The target is the transcriptional repressor NrdR from Moraxellaceae.

Target sequence: MHCPFCNAPDSKVIDSRLAAEGRQIRRRRECTTCSERFTTFETYDVVMPRVIKSNGRYEPFDEAKLKRSLQHALQKRPVGLDQIDTTLSEISQKLRSLGEREVPSRLIGEAVMEALYDLDHVAYVRFASVYRDFQDVDAFRQAIDQMRSSQ

Starting minibinder: GEEELEEEVAKVDKMDEKSILKLMEKIEDVIAEVDPSDKKKLKKLFKMYKKANKIYMERNGIDFTIFR

Structure prediction before any mutation:
Amino acid sequence: MHCPFCNAPDSKVIDSRLAAEGRQIRRRRECTTCSERFTTFETYDVVMPRVIKSNGRYEPFDEAKLKRSLQHALQKRPVGLDQIDTTLSEISQKLRSLGEREVPSRLIGEAVMEALYDLDHVAYVRFASVYRDFQDVDAFRQAIDQMRSSQ
Amino acid sequence: GEEELEEEVAKVDKMDEKSILKLMEKIEDVIAEVDPSDKKKLKKLFKMYKKANKIYMERNGIDFTIFR
């Protein structure tokens, strides 16, 4: 970290504290050259891939929009907010782990389908019935049967 | 039955969210009673369900454009 006063390349950390509800580390630094003191803040940088739409357009990954979609698909279902938050983190981590700059929107839809199947079969059937362009009618019927037996 | 459901689905864009959900539940119940080997009837019922459910989800703020 270059000193903001003399541009020397080195400083030492003399104090560190957690700040902003754990999202930042606030550090006091002292320049090893001019002895001036200054404060720095460290935070994480989580980079999500951009989304390639079916029409070829690119959009930023919108985690809040994904969360709202999960909440609405699970509306009036016995799935808690903590389960939804965990699922959202798992989907986000799966997409990041691909290591690509861009992901097709289809992969996000498939990840949501897998998550809903594990969380709540009713939400899965309702989401799948709209999301999939063609359905295996046997798989759809089996999903309905499972949904009714679990109620 | 099925004929009545088709008439309701044709009007689904004018229904409120509670009514659409009840219609979806009715279609789910009918699907569960159909013989699994009757693929033609199941396909028809699935089309009706998909139509109703798409409008239900769009009105509830679910944005499928994220996934397409």

All structures and binding effects described here are model predictions, and none was measured in an experiment.

The first step was D35N, in a binder loop where the aspartate only grazed the target's R141. In the prediction, the edit seemed not to matter for binding. The asparagine was just as peripheral, suggesting that the charge contributed little. The starting design remained the parent sequence, the best design so far and the base for the next edit.

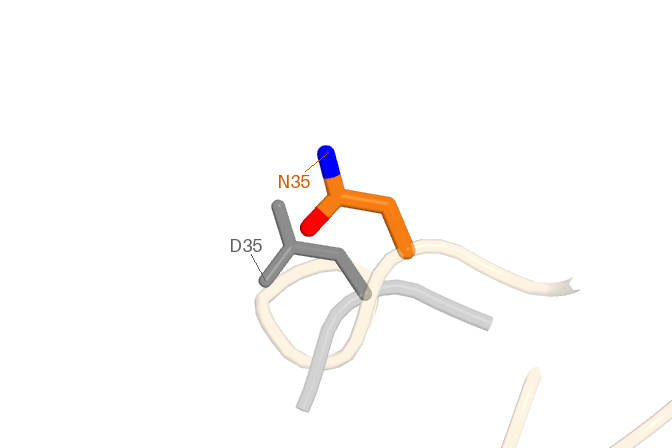
D35N, with the old side chain in gray and the new one in orange; target residues, blue in other close-ups, are too distant to be drawn. Each close-up shows one of several predicted models, with close polar atoms joined by dashes; the text follows the consensus of the predictions, so the two can differ.

Step two combined V34A, M57E and F64P. The backbone of loop residue V34 had hydrogen-bonded to the target's R141. M57, in helix 3, had rested against target residues R126 and F127, and F64, in the binder's C-terminal tail, against F127, V130 and Y131. The variant showed a loss of predicted affinity and was dropped. It could not be placed reliably on the target. Taking two large nonpolar side chains off a partly aromatic surface was a plausible cause, though no single edit could be blamed.

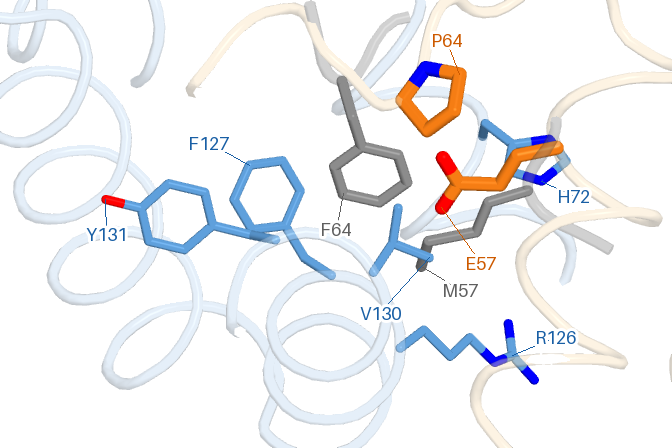
M57E and F64P beside target residues H72, R126, F127, V130 and Y131.

Step three, E28R, reversed a charge in helix 2. The glutamate had formed a salt bridge with the target's R126 and leaned on its I144 and M147. Versus the parent sequence, E28R was predicted to bind about equally well, and it was not kept. The arginine brought a positive charge close to R126 but preserved both nonpolar contacts, which suggested that the salt bridge was dispensable.

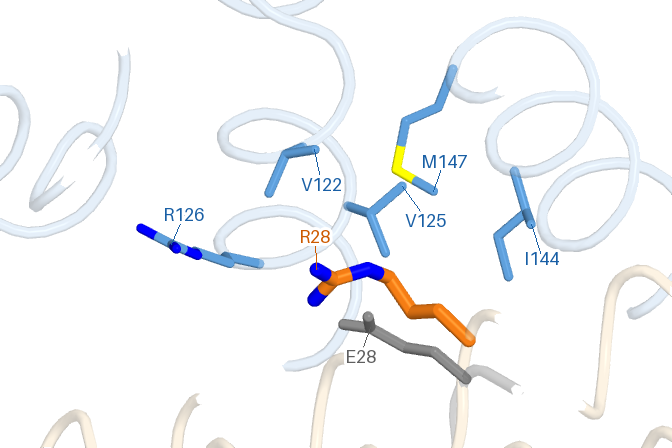
E28R with target residues R126, I144 and M147.

Step four was P36E, at a loop proline that had brushed the target's D138 and R141. The variant and the parent sequence bound about the same in the model, so the proline stayed. The glutamate barely reached R141 and made no salt bridge, while binder Y49 lost its contact with target S129. Position 36 probably lay too near the rim to matter much.

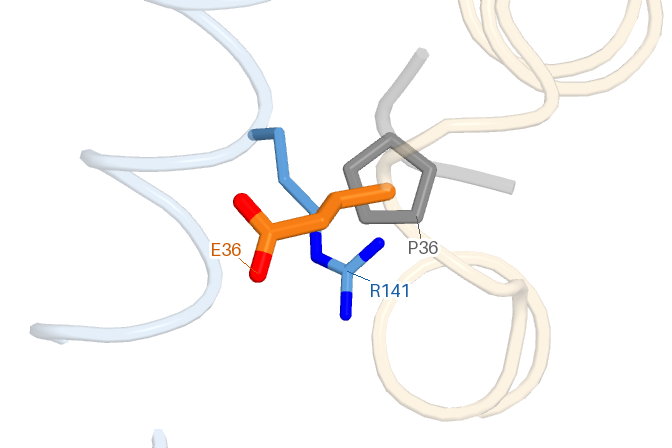
P36E near the target's R141.

Step five, F67H, changed a tail residue that had nestled among target residues L66, S69, I108, G109, V112, F127 and Y131. Placed in the parent sequence, it shifted predicted binding unfavorably and was discarded. No trustworthy bound arrangement emerged. Histidine is aromatic, but it is smaller and more polar than phenylalanine, and likely suited this greasy pocket poorly.

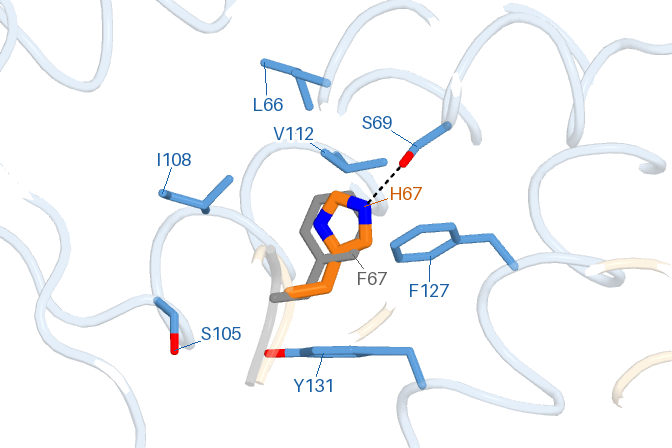
F67H among target residues including L66, I108, V112, F127 and Y131.

Step six was I62Y, where the tail's isoleucine had lain against the target's S69 and H72. The edit left computed affinity roughly conserved and was not adopted. The tyrosine kept those contacts and added hydrogen bonds to the target backbone at S69, H72 and A73. Elsewhere, binder K39 gained contact with target V137, but binder E28 and F64 lost theirs with target I144 and Y131, respectively. The gains and losses may have cancelled.

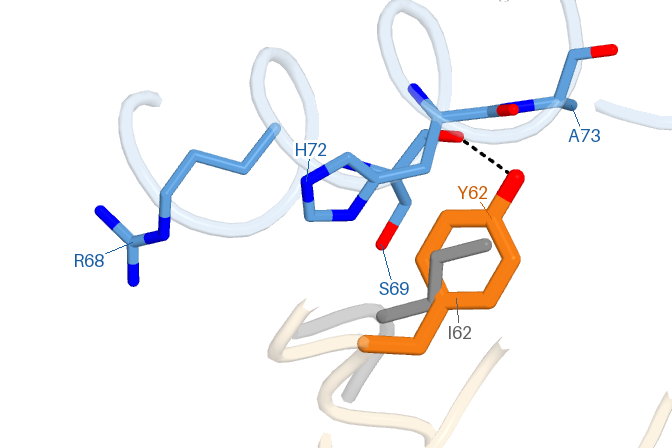
I62Y alongside target residues R68, S69, H72 and A73.

Step seven, E28D, shortened the glutamate that paired with the target's R126 and touched its I144 and M147. This seemed to hurt predicted binding, and the edit was set aside. The model found no dependable placement for the variant. Since arginine had been tolerated here, a lost salt bridge was an unlikely explanation. Aspartate may simply have offered too little nonpolar surface to I144 and M147.

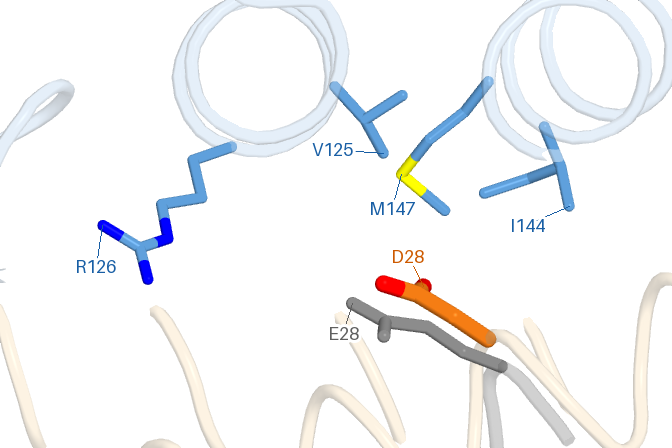
E28D with target residues V125, R126, I144 and M147.

Step eight, D35Q, returned to the loop aspartate at the fringe of the target's R141. Predicted affinity was about level, and the parent sequence stood. Like asparagine before it, glutamine hardly met R141, consistent with a position that had little part in the interface.

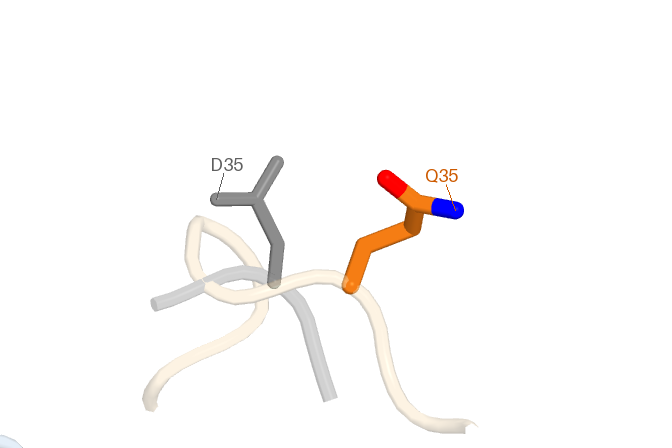
D35Q, with no target residue near enough to be drawn.

Step nine, Y56F, removed the hydroxyl from a helix 3 tyrosine that had skimmed the target's Q75. The variant was expected to bind about as well as the parent sequence and was not retained. The phenylalanine had no lasting target contact, and binder Y49 and N53 stopped packing against target S129 and V130, respectively. Apparently the hydroxyl added little in this background.

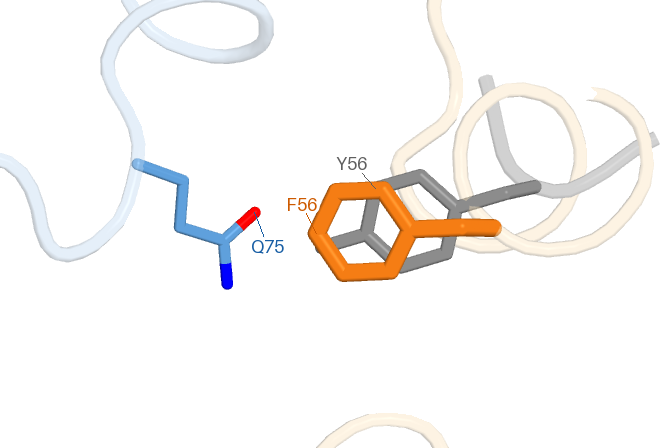
Y56F near the target's Q75.

Step ten brought together Y49M, I62H and F67I. Y49, in helix 3, had sat against the target's S129 and F140, I62 against its S69 and H72, and F67 in its hydrophobic pocket. The variant bound more weakly in the model and was dropped, with no reliable structure to inspect. Losing the ring at position 67 could have left the pocket underfilled, but the other two edits might also have contributed.

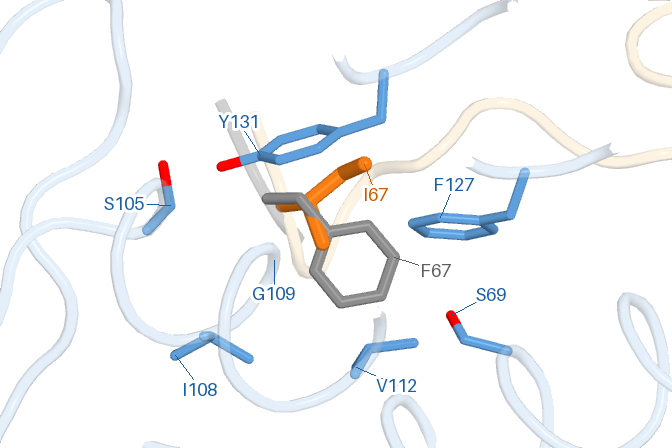
F67I among target residues including I108, V112, F127 and Y131.

Step eleven was F46L, at a helix 3 phenylalanine that had pressed against the target's F140. Placed in the parent sequence, it left predicted binding about where it was and was not kept. The leucine still met F140 and also reached target F134, suggesting that this patch accepted a nonpolar side chain with or without a ring.

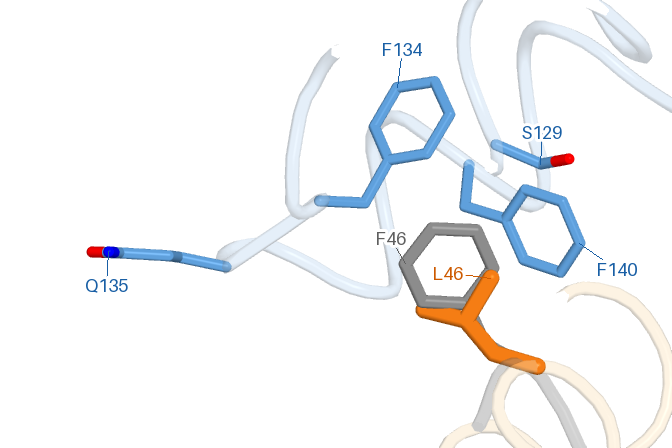
F46L with target residues S129, F134, Q135 and F140.

Step twelve, F67E, again replaced the phenylalanine enclosed by the target's L66, I108, F127 and their neighbors. Introducing it compromised computed affinity, and it was rejected. The binder's placement was once more uncertain. Burying a carboxylate among nonpolar groups is costly, and both single edits at this position pointed to a pocket that preferred a large hydrophobic side chain.

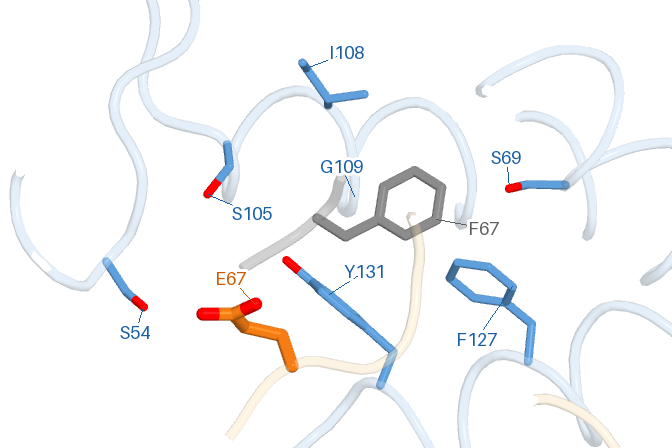
F67E, laid onto the earlier design's pose, with target residues including S69, I108, F127 and Y131.

Step thirteen combined K18D, F46M and I66D. K18, in helix 2, had made no consistent target contact, F46 had rested on the target's F140, and the tail's I66 had lain against target K65 and L66. The trio seemed to help predicted binding, and this variant became the parent sequence. D18 formed a salt bridge with target K76, and M46 spread across target F134, V137 and F140. D66 paired with target K53 and K65 and hydrogen-bonded to K53 through its backbone, though it also came near the like-charged target E59.

Elsewhere, binder L21, K39 and K50 gained contacts with target R126, V137 and F134, respectively. Binder M24 and N53 stopped packing against R126, and E28 lost its salt bridge to it. Matching acids to the target's lysines plausibly helped, as might the flexible methionine, but none of the three edits was tested alone.

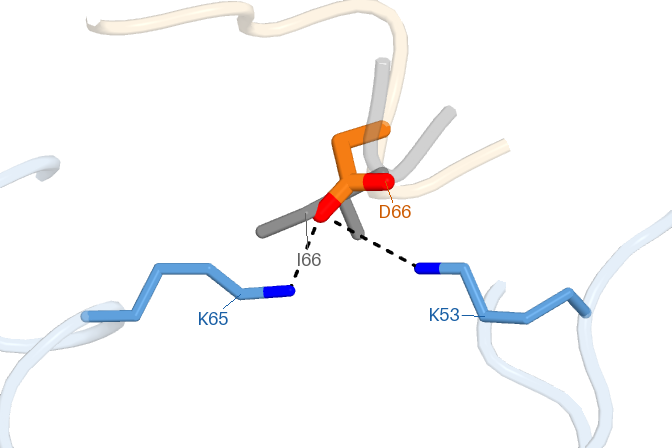
I66D with target residues K53 and K65, the old binder laid onto the new pose.

Step fourteen joined L42E, Y49F and R68K. In the new parent sequence, helix 3's L42 had grazed the target's V137 and R141, and Y49 had sat on its V125, S129 and F140. The binder's last residue, R68, had leaned on target Y131 and hydrogen-bonded to S105 and to the backbone of V130 and Y131. Predicted affinity fell, and the variant was dropped. E42 packed against V137 and gained a salt bridge with R141, and F49 kept the tyrosine's contacts, but K68 lost the bonds to V130 and Y131. Binder E28, D29 and A32 also lost contacts with target M147, R148 and R141, respectively. These losses may have outweighed the new ion pair, though the edits' effects could not be separated.

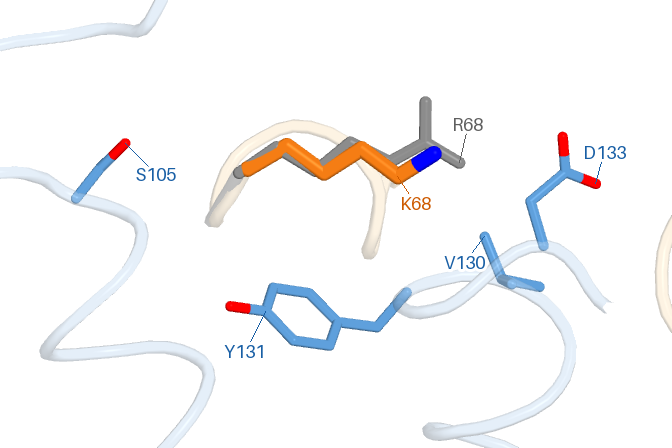
R68K with target residues S105, V130, Y131 and D133.

Step fifteen, R68V, changed only that terminal arginine, with its links to the target's S105, V130 and Y131. Versus the parent sequence, it was predicted to bind worse, so the arginine stayed. The valine settled in a different spot, against target F61, D62, L66 and I108, with a backbone hydrogen bond to K53, and several contacts along the binder's helices were reshuffled. Valine's side chain cannot donate hydrogen bonds, and its new packing apparently did not make up for the arginine's hold on the target backbone.

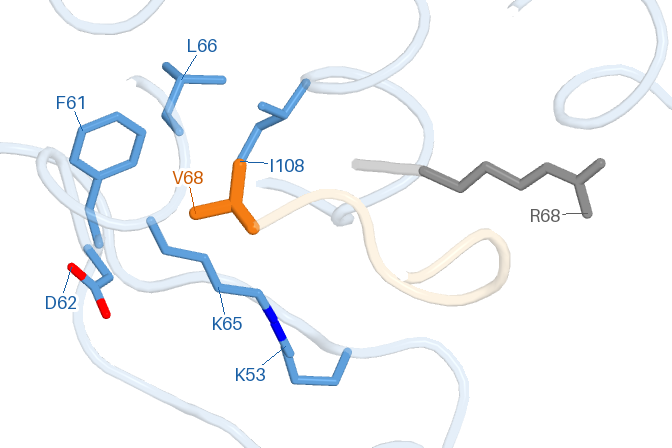
R68V with target residues including K53, F61, D62, L66 and I108, the old binder laid onto the new pose.

Step sixteen was E28P. By now this helix 2 glutamate lay against the target's I144 and M147 without a salt bridge. The variant bound far more tightly in the model and became the parent sequence. The proline kept both contacts, binder M24 replaced L21 against target R126, and binder Y49 gained a hydrogen bond to R126's backbone. A nonpolar ring probably suited this patch better than the charged side chains seen here before. Proline often bends or disrupts a helix and may have adjusted the fit, but the contacts alone did not explain so large a gain.

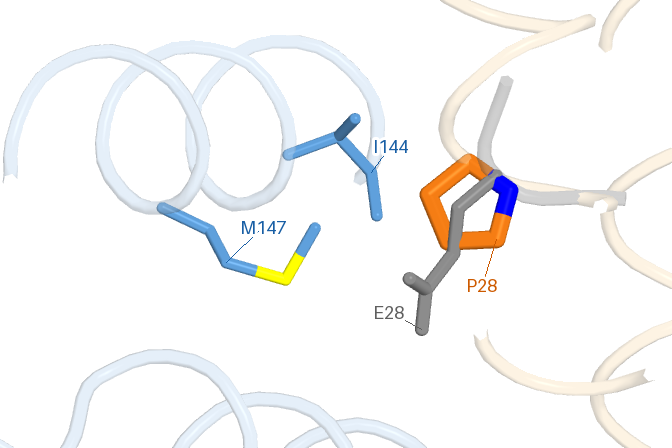
E28P against target residues I144 and M147.

Step seventeen, T65A, trimmed a tail threonine that had only brushed the target's V130. It shifted predicted binding favorably and was carried forward. The alanine was equally marginal, but binder F67 gained a backbone hydrogen bond to target S105, and binder R68 a salt bridge with target D133. The benefit was probably indirect, with the smaller, unbranched residue letting the tail seat its neighbors better.

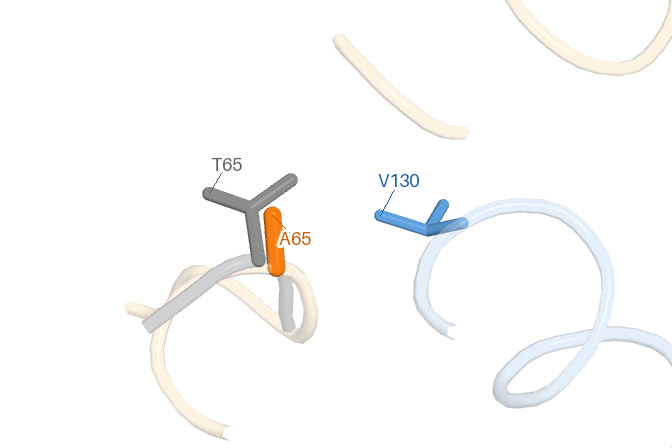
T65A near the target's V130.

Step eighteen was A32K, at a helix 2 alanine that had touched the target's R148 and hydrogen-bonded to its R141 through the binder backbone. Computed affinity was roughly conserved, and the edit was not adopted. The lysine kept the backbone bond and lay against target I144 instead of R148, while binder D29 lost its salt bridge with R148. The exchange seemed to bring no net benefit.

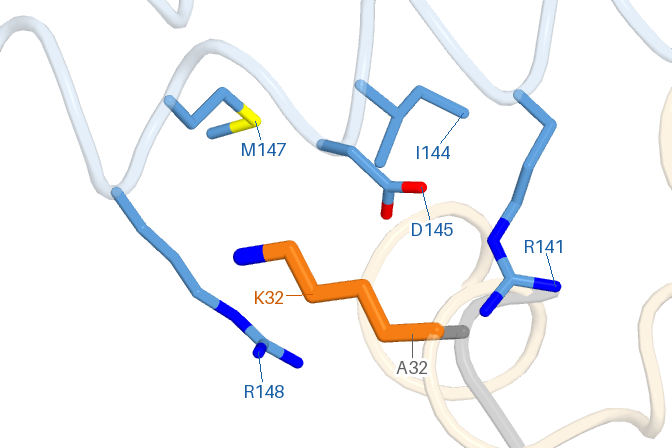
A32K with target residues including R141, I144 and R148.

The best design overall was the one from step seventeen. It carried K18D, E28P, F46M, T65A and I66D, and was predicted to bind far better than the start, with a confidently modelled interface.

Final minibinder: GEEELEEEVAKVDKMDEDSILKLMEKIPDVIAEVDPSDKKKLKKLMKMYKKANKIYMERNGIDFADFR

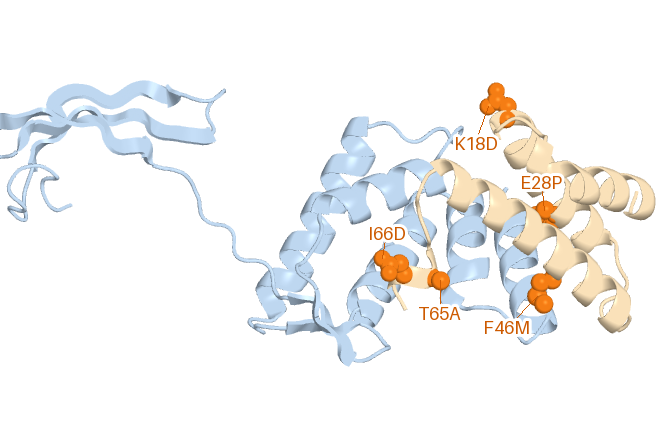
The final complex, with the target in pale blue, the binder in pale orange and the side chains that differ from the start as orange spheres.

For this target, the predictions favored a well-anchored tail: phenylalanine at binder position 67 to fill the pocket lined by target L66, I108, F127 and Y131, and arginine at 68 to reach the target's D133 and the backbone of V130 and Y131. A small residue suited position 65, and the large nonpolar M57 and F64 covered the surface around target V130.

Along the helices, they favored proline at 28 against target I144, a nonpolar side chain at 46 against target F134 and F140, and tyrosine at 49 for both packing and hydrogen bonding. Acids at 18 and 66 matched the target's K76, K53 and K65, although the choices at 18, 49, 57, 64 and 66 were only tested in combinations. The predictions disfavored polar or charged residues at 67, aspartate at 28 and giving up the arginine at 68, while edits at the rim positions 35 and 36 made little difference.